Reading a nanobody's trials against the cell fate regulator YlbF

The target is the cell fate regulator YlbF, a YheA/YmcA/DUF963 family protein from Ignavigranum ruoffiae.

Target sequence: MNNNIYDTANQLERDLRNLESYQALKAIMTEIHNNAQSADLFSDYRKQTQAYQQKILKAEQVTEEELAQLQDLTDKVKKDPLINKLMQEEQRVSQVIHDIYGMINRPLEELYRFDS

Starting nanobody binder, numbered sequentially along the chain shown: QVQLQESGGGLVQAGGSLRLSCAVSGSIYRIHSTGWYRQAPGKQREFVASISSGGGTNYRDSVKGRFTISRDNAKNTVYLQMNSLKPEDTAVYYCNALASEKVGGFIDYFYWGQGTQVTVSS

Computed backbone of the complex, before any changes:
């Protein structure tokens, strides 16, 4: 039995990489990178959403032009066949990650649980 | 999927108050920000107020001091308290969120509500 928490975490990473759901997600990401239209759209969307988030964190105002651009990109992302498939495949992997976070957090949650 | 539902709009006299609510439901892992935007007929949608995950707020200059955005994390609900309303505040008010749907989600998405009408009569 391995008592080193970091060795256990490394094994968890390897197991995650071998999941069928992870492999499916990896495959769709590769398809997106190989499709210039989808890749550019995906990159633009991520860039603009990150810029928006930074403005919110800095208490800066979002311009009407930026908002219109974000709405347009959002509409295009949701209609792009490959990005839409990515959205669907993320759900399976995200459920596994959610379950693992729950298990890892339990010891601390038990220490800080205060019932009324 | 994530859904936003606004409520609390209506007709109010100038100088009056309204409180808008936006309930966020669905499979939500993390909300990065929520906010209120408004659109008058024939005009572009404009920013009104936002609140970040850390609690930082931001306001359009024309509403600062009159409007207050707040959040109830237990209910996943965001509020916009609108005081000293003016006829120029008349618009459809939209709630939005930038959020991740799932734990470990790799894409943040903008979500919009359907809007609630606010009409301020003189």
């Amino acid at each position: 039995m391995n008592n080193n928490i970091y060795d256990t975490a490394n094994q968890l990473e390897r197991d995650l990489r071998n999941l069928e759901s992870y492999q499916a997600l990896k495959a769709i990401m590769t398809e997106i990178h190989n499709n210039a239209q989808s890749a550019d759209l995906f990159s633009d969307y991520r860039k603009q959403t990150q810029a928006y988030q930074q403005k919110i964190l800095k208490a800066e105002q979002v311009t009407e032009e930026e908002l219109a651009q974000l709405q347009d990109l959002t509409d295009k992302v949701k209609k792009d066949p490959l990005i839409n498939k990515l959205m669907q495949e993320e759900q399976r992997v995200s459920q596994v990650i959610h379950d693992i976070y729950g298990m890892i957090n339990r010891p601390l949650e038990e220490l800080y649980r205060f019932d009324s | 999927q994530v859904q936003l539902q606004e409520s609390g709009g209506g007709l109010v006299q100038a100088g009056g108050s309204l409180r808008l609510s936006c309930a966020v439901s669905g499979s939500i892992y993390r909300i990065h920000s929520t906010g209120w935007y408004r659109q008058a007929p024939g005009k572009q949608r404009e920013f009104v107020a936002s609140i970040s995950s850390g609690g930082g707020t931001n306001y359009r200059d024309s509403v600062k001091g009159r409007f207050t955005i707040s959040r109830d994390n237990a209910k996943n609900t965001v509020y916009l308290q609108m005081n000293s309303l003016k006829p120029e505040d008349t618009a459809v008010y939209y709630c939005n969120a930038l959020a991740s749907e799932k734990v470990g989600g790799f894409i943040d998405y903008f979500y919009w509500g359907q809007g609630t009408q606010v009409t301020v009569s003189s």

The structures and binding outcomes here are all computed, the outcomes being estimates from predicted interface scores, and none has been measured in a laboratory.

In the first trial, the binder's third binding loop, CDR3, takes one replacement: phenylalanine 110 to valine. How does it compare with the reference, here the starting design?

Result: It scores level with the reference, which stays as it is. The binder's Phe110 packs against the target's Tyr52 and Leu70, while its backbone hydrogen-bonds to the target's Tyr45. Val110 keeps that backbone bond but touches Thr49 instead of the other two. The binder's Asn96 also gains a hydrogen bond to Tyr52, which may offset the smaller side chain.

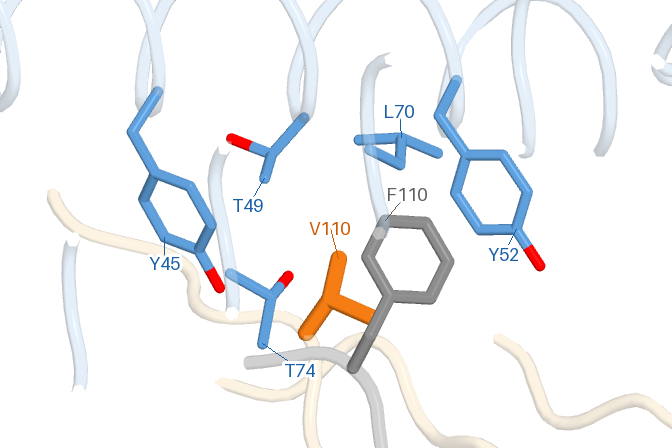
Close-up of phenylalanine 110 to valine, with the old side chain gray, the new one orange and the target's Tyr45, Thr49, Tyr52, Leu70 and Thr74 blue. Here and below, any dashes link polar atoms that lie close in one sampled model; the discussion ignores those that don't recur across predictions.

What if the same position goes larger, phenylalanine 110 to tryptophan, together with glycine 104 to methionine, also in CDR3?

Result: The pair scores below the reference and is set aside. Gly104 has no lasting contact with the target, whereas Phe110 has the contacts just described. The model does not place either new side chain reliably, so their contacts cannot be read. Tryptophan's extra bulk may be hard to fit beside Tyr52 and Leu70, but the trial does not separate the two replacements.

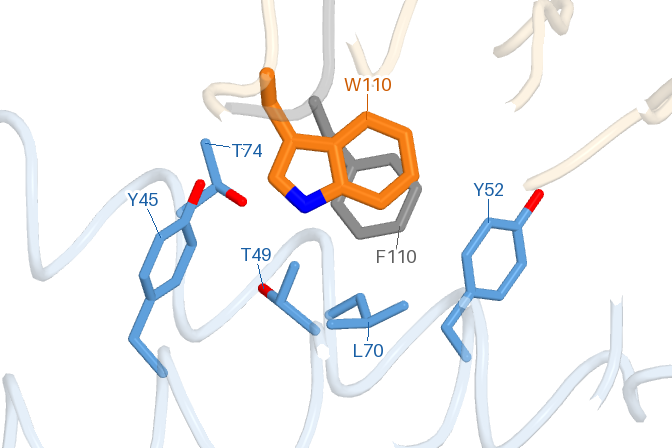
Close-up of phenylalanine 110 to tryptophan near the target's Tyr45, Thr49, Tyr52, Leu70 and Thr74.

Can positive charge help? This trial has serine 33 to arginine in the first binding loop, CDR1, and phenylalanine 106 to arginine in CDR3.

Result: This version is predicted to bind more weakly, and the reference stands. The binder's Ser33 rests on the target's Ile56, and its Phe106 only grazes the target's Arg46. Neither new arginine has a trustworthy position in the model. One plausible reason is charge: Arg33 would approach a nonpolar residue, and Arg106 a residue of like charge.

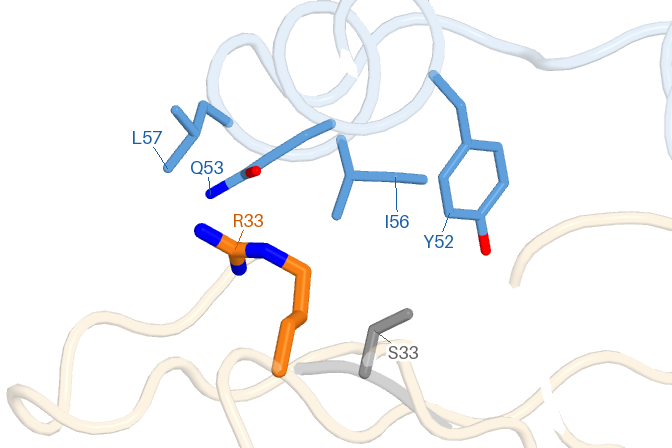
Close-up of serine 33 to arginine near the target's Tyr52, Gln53, Ile56 and Leu57.

Serine 33 to arginine returns, now with asparagine 58 to leucine in the second binding loop, CDR2. Does the new partner change the picture?

Result: The modelled interface deteriorates, and neither replacement is kept. Asn58 packs on the target's Ala59 and hydrogen-bonds to the backbone of Glu60. A leucine side chain cannot form such a bond, which may contribute to the loss. Both new residues are modelled too uncertainly to list their contacts, and their effects remain mixed.

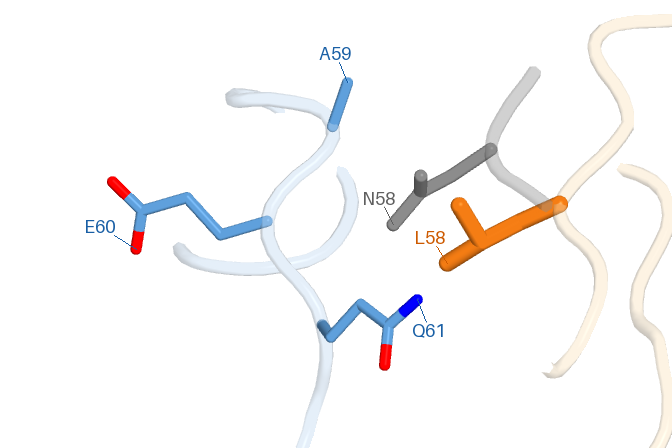
Close-up of asparagine 58 to leucine near the target's Ala59, Glu60 and Gln61.

Back in CDR3, what do isoleucine 107 to glutamine and phenylalanine 110 to leucine do together?

Result: The pair scores above the reference, and both replacements are carried forward. Ile107 packs on the target's Phe42, Leu86 and Glu90; Gln107 keeps Phe42, moves onto Arg46 and hydrogen-bonds to it. Leu110 preserves all of Phe110's listed contacts. Some packing by the binder's Ser33 and Leu98 disappears, while Asn96 gains a hydrogen bond to Tyr52. Glutamine's polarity probably suits Arg46 better than isoleucine's, though the gain belongs to the pair.

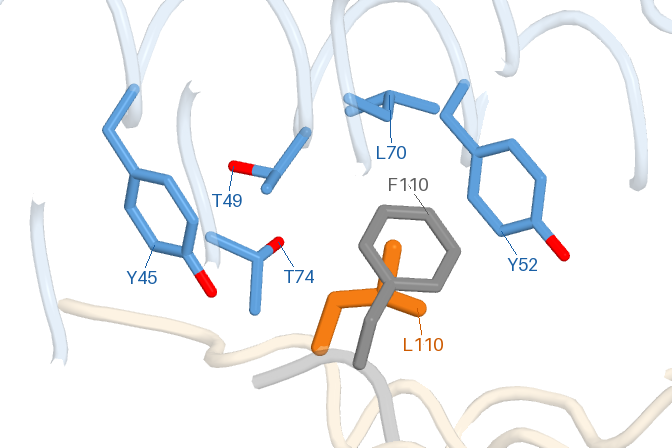
Close-up of phenylalanine 110 to leucine near the target's Tyr45, Thr49, Tyr52, Leu70 and Thr74.

Suppose position 107 reverts, glutamine 107 to isoleucine, while CDR2 takes serine 52 to threonine. Where does that leave the design?

Result: It ranks about equal to the reference, so neither replacement is adopted. Ile107 packs on Phe42 and Glu90 but gives up the hydrogen bond to Arg46. Thr52 packs on the target's Ile56, which Ser52 only brushes. The extra bulk of threonine may compensate for the lost polar contact, although the trial cannot prove such a balance.

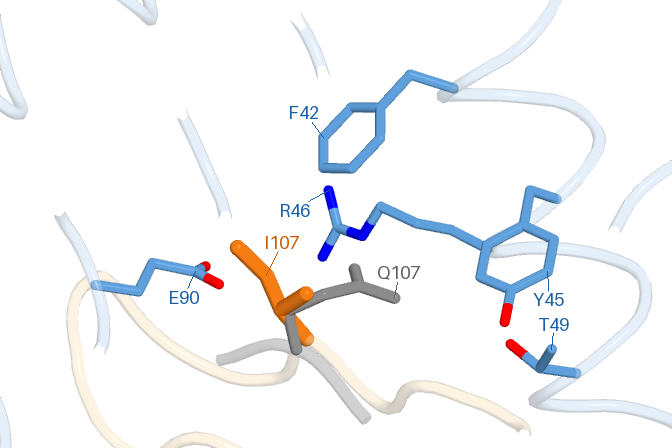
Close-up of glutamine 107 to isoleucine near the target's Phe42, Tyr45, Arg46, Thr49 and Glu90.

What follows from histidine 32 to glutamine in CDR1 and tyrosine 109 to asparagine in CDR3?

Result: The design is predicted to bind more weakly, and the reference remains. His32 makes only slight contact with the target's Gln53. Tyr109 does much more, packing on Phe42, Tyr45, Met87 and Glu90 and hydrogen-bonding to Glu90. The positions of both new side chains are uncertain. Asparagine is smaller and lacks an aromatic ring, so it probably covers less of this surface, but the two effects are not isolated.

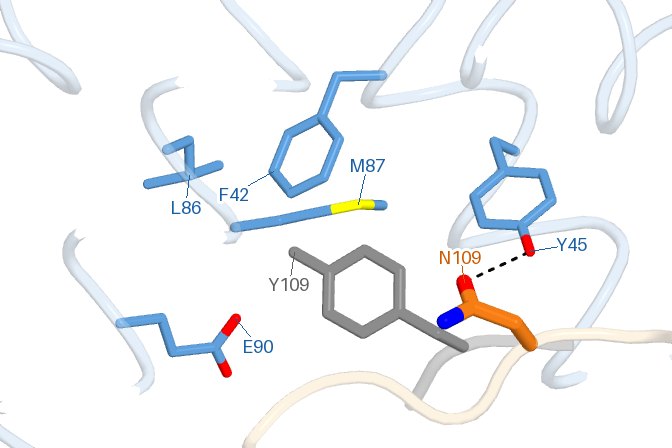
Close-up of tyrosine 109 to asparagine near the target's Phe42, Tyr45, Leu86, Met87 and Glu90.

Two CDR3 side chains shrink next: leucine 98 to alanine and leucine 110 to valine. Is the reduction tolerated?

Result: The pair scores below the reference and goes no further. Ala98 still packs on Gln53, as Leu98 does. Val110 keeps its backbone bond to Tyr45 and its packing on Leu70, but exchanges Tyr52 for Thr49. The binder's Asp108 even gains a hydrogen bond to Gln53. The combined loss of nonpolar bulk may outweigh that gain.

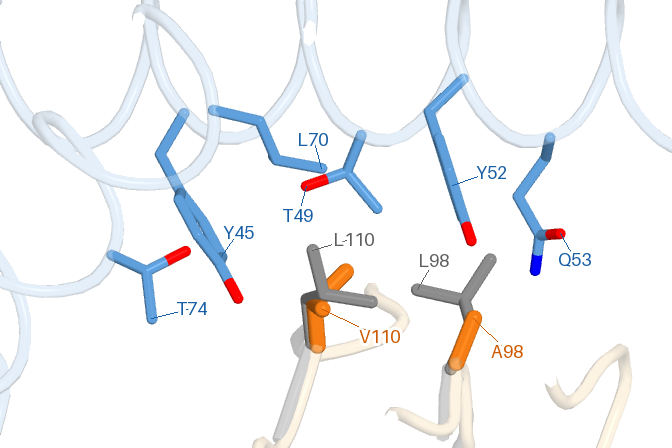
Close-up of leucine 98 to alanine and leucine 110 to valine near the target's Tyr45, Thr49, Tyr52, Gln53, Leu70 and Thr74.

How does CDR2 respond to a single replacement, asparagine 58 to arginine?

Result: The modelled interface deteriorates, and Asn58 stays. Arg58 retains packing on Ala59 and a side-chain hydrogen bond to that residue's backbone, but loses the one to the backbone of Glu60. Nearby, the binder's Phe47 and Tyr59 lose their contacts with the target's Gln61. Arginine's greater size may disturb this closely shared area.

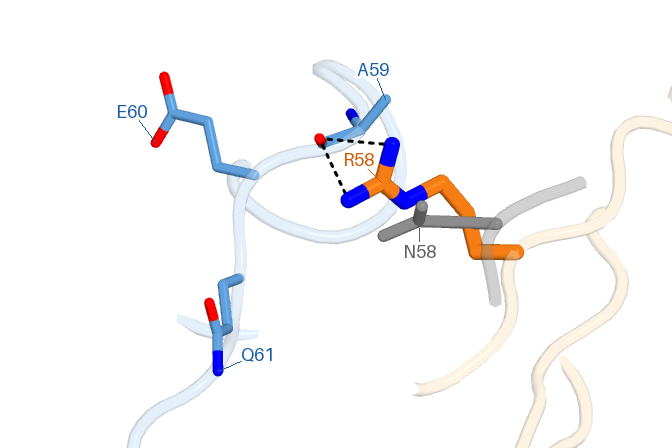
Close-up of asparagine 58 to arginine near the target's Ala59, Glu60 and Gln61.

What happens when leucine 110 to tyrosine is paired with tyrosine 111 to phenylalanine, both in CDR3?

Result: The pair scores far below the reference, which is retained. Leu110 packs on Tyr52 and Leu70, with its backbone bonded to Tyr45; Tyr111 has no stable contact to lose. The model gives no dependable placement for either new residue. Tyrosine's larger, more polar side chain may suit the Leu70 side poorly, but the drop cannot be assigned to it alone.

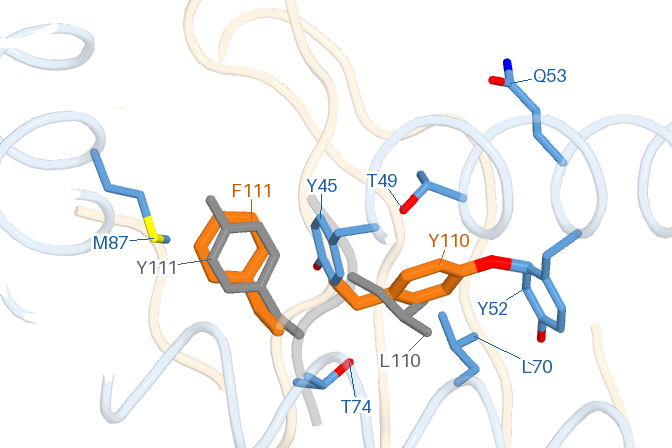
Close-up of leucine 110 to tyrosine and tyrosine 111 to phenylalanine near the target's Tyr45, Tyr52, Leu70 and Met87, among others.

Now three replacements arrive together: serine 52 to threonine in CDR2, with glutamate 101 to arginine and aspartate 108 to asparagine in CDR3. What is their joint effect?

Result: The modelled interface improves, and all three join the reference. Thr52 packs on Ile56 and Leu57. Glu101 only packs on the target's Gln91, whereas Arg101 hydrogen-bonds to Gln91 and to the backbone of Met87, packs on Met87, and forms a backbone bond to Ser94. Asn108 gains a hydrogen bond to Gln53. The added polar contacts probably help, with no way to rank the three contributions.

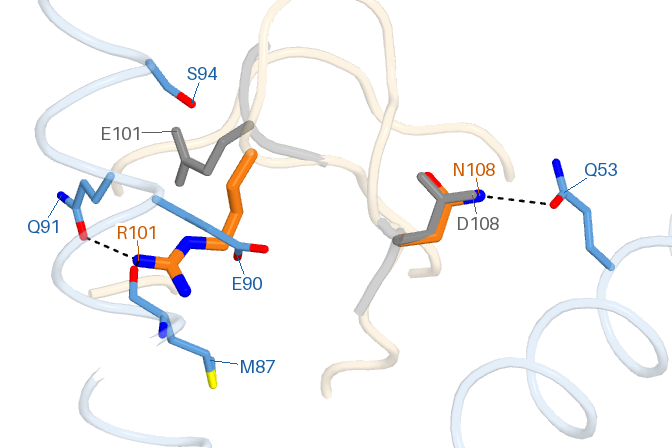
Close-up of glutamate 101 to arginine and aspartate 108 to asparagine near the target's Gln53, Met87, Glu90, Gln91 and Ser94.

Another CDR3 trio follows: valine 103 to threonine, tyrosine 109 to leucine and leucine 110 to valine. Does it hold the interface together?

Result: It is predicted to bind much more weakly, and none of the trio is kept. Thr103 actually gains a backbone bond to Ser94 and packing on the target's Tyr101. Leu109, however, merely skims Tyr45 and Met87 and loses Tyr109's hydrogen bond to Glu90, which a leucine side chain cannot make. Val110 trades Tyr52 for Thr49, and Gln107 loses its bond to Arg46. The lost polar contacts are a likely part of the fall.

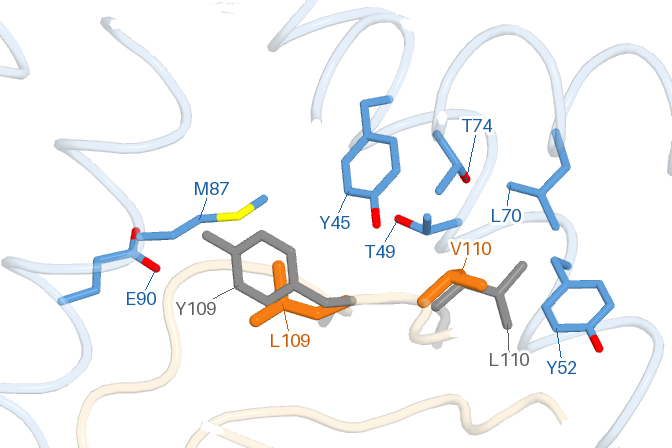
Close-up of tyrosine 109 to leucine and leucine 110 to valine near the target's Tyr45, Tyr52, Leu70, Met87 and Glu90, among others.

Would an aromatic ring at position 110 serve the current design? The trial joins leucine 110 to phenylalanine with serine 27 to leucine in CDR1.

Result: The version scores below the reference and is dropped. Phe110 keeps Leu110's contacts and adds Thr49. Ser27 hydrogen-bonds to Gln91 and packs on it, while Leu27 has only glancing contact with Gln91 and Gln95. Losing a polar side chain beside glutamine may hurt, but the trial does not isolate that change.

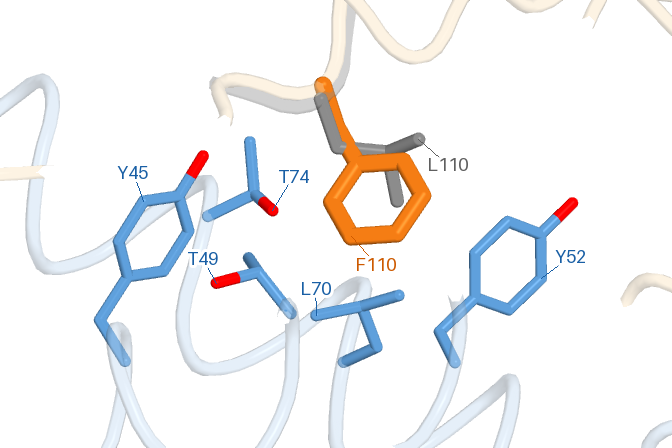
Close-up of leucine 110 to phenylalanine near the target's Tyr45, Thr49, Tyr52, Leu70 and Thr74.

What if the trial changes serine 27 to aspartate in CDR1, asparagine 58 to tyrosine in CDR2 and arginine 101 to asparagine in CDR3?

Result: The trio finishes level with the reference and is not carried forward. Asp27 and Asn101 still pack on Gln91 but lose the hydrogen bonds to it. Asn101 keeps its bonds to Met87's backbone and, through its own backbone, to Ser94. Tyr58 loses Asn58's bond to the backbone of Ala59 but packs on Ala59 and Glu60. Tyrosine's larger surface may offset some lost polar contact.

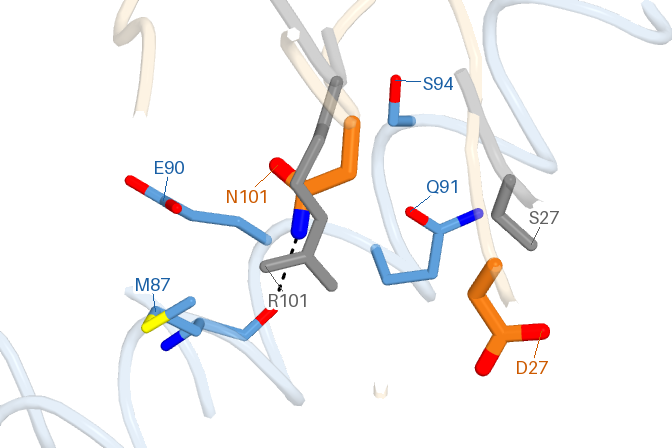
Close-up of serine 27 to aspartate and arginine 101 to asparagine near the target's Met87, Glu90, Gln91 and Ser94.

One CDR1 replacement stands alone: isoleucine 28 to serine. Does it matter?

Result: It scores above the reference and is adopted. Ile28 has no steady contact, and Ser28 only lightly meets Gln91. Elsewhere, Arg101 gains packing on Glu90, and the backbone of Val103 bonds to Ser94. A small polar residue may simply suit the area near Gln91 better, though these contacts explain the gain only in part.

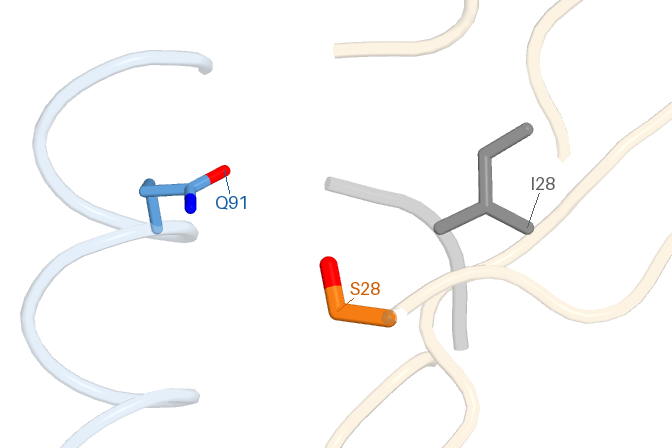
Close-up of isoleucine 28 to serine near the target's Gln91.

In CDR3, how do arginine 101 to leucine and valine 103 to asparagine fare as a pair?

Result: The design is predicted to bind more tightly, and both replacements enter the reference. Leu101 gives up Arg101's hydrogen bonds to Gln91 and the backbone of Met87, but packs on Glu90, Gln91 and Ser94. Asn103 keeps its backbone bond to Ser94 and its packing on Ile97 and His98, adding Ser94 and the target's Tyr101. The broader packing may repay the lost bonds; the separate effects are unknown.

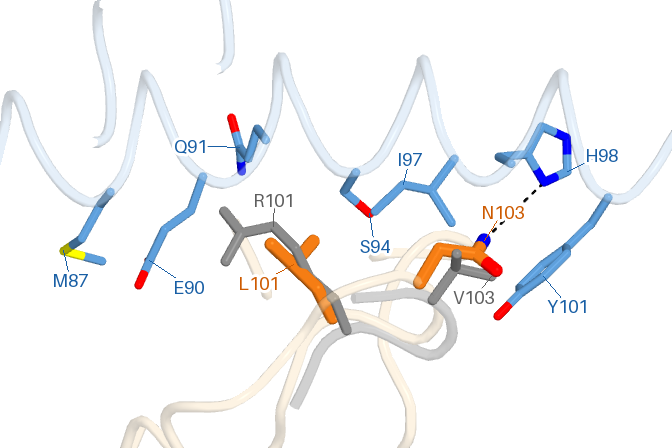
Close-up of arginine 101 to leucine and valine 103 to asparagine near the target's Glu90, Gln91, Ser94, Ile97, His98 and Tyr101, among others.

What do leucine 101 to serine and glutamine 107 to leucine do to that CDR3 arrangement?

Result: The modelled interface deteriorates, so the reference holds. Ser101 has only faint contact with Glu90, Gln91 and Ser94. Leu107 still packs on Phe42 and Arg46 but loses the hydrogen bond to Arg46. New contacts from the binder's Tyr29 and Asn58 do not rescue the score. Serine's smaller size and leucine's lack of polarity are both plausible contributors.

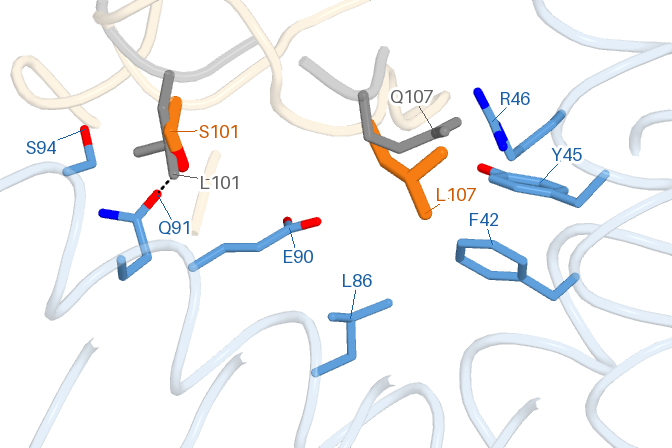
Close-up of leucine 101 to serine and glutamine 107 to leucine near the target's Phe42, Arg46, Glu90, Gln91 and Ser94, among others.

The last trial has serine 33 to lysine in CDR1, with glycine 104 to proline and tyrosine 111 to asparagine in CDR3. How does this trio score?

Result: It scores far below the reference, and no replacement is retained. Lys33 packs on Ile56, while Pro104 and Asn111 lose the slight contacts of their predecessors with Ile97 and Met87. Asn58 loses its contacts with Ala59, and Asn96 its bond to Tyr52. A charged lysine beside nonpolar Ile56 may be unfavorable, but the trio hides each share.

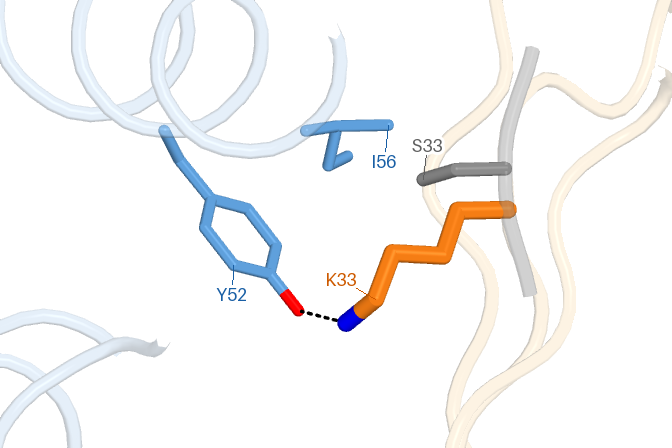
Close-up of serine 33 to lysine near the target's Tyr52 and Ile56.

Which design is best overall? It is the reference after arginine 101 to leucine and valine 103 to asparagine, and it is predicted to bind far more tightly than the start. It differs from the start by Ser28, Thr52, Leu101, Asn103, Gln107, Asn108 and Leu110.

Final binder sequence: QVQLQESGGGLVQAGGSLRLSCAVSGSSYRIHSTGWYRQAPGKQREFVASITSGGGTNYRDSVKGRFTISRDNAKNTVYLQMNSLKPEDTAVYYCNALASLKNGGFQNYLYWGQGTQVTVSS

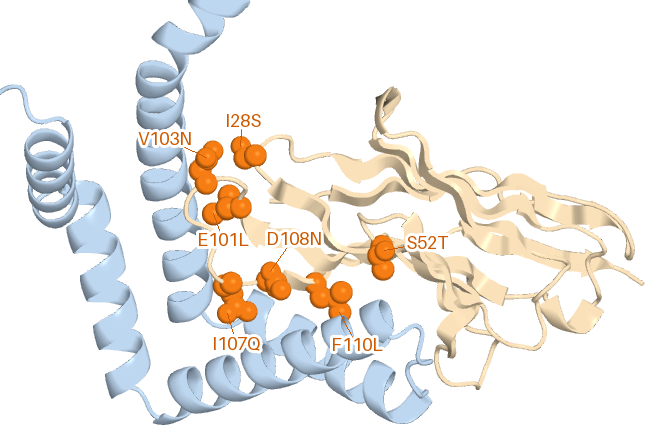
The whole final complex, with the target pale blue, the binder pale orange and the side chains that differ from the start shown as orange spheres.

What does this target want from a binder? The predictions favor a medium-sized nonpolar residue at 110, against the target's Tyr52 and Leu70. Leucine is in the best design; valine matches phenylalanine when tested alone, and the trials with tryptophan or tyrosine fall short. Tyrosine at 109 is worth keeping for its packing and its bond to Glu90, since both trials replacing it score lower, though always with partners. Glutamine at 107 offers Arg46 a polar partner, but isoleucine can come out level in company.

At 101 and 103, leucine and asparagine together cover Glu90 to Tyr101 of the target, and asparagine at 108 can bond to Gln53. In CDR2, asparagine at 58 suits the backbone near Ala59 and Glu60: arginine alone is worse, while tyrosine appears in a level trial. Threonine at 52 adds packing on Ile56. In CDR1, serine at 28 is favored by a trial of its own, and a small, uncharged residue at 33 looks prudent, because every trial with arginine or lysine there scores lower. Avoid, above all, trading away several CDR3 contacts at once.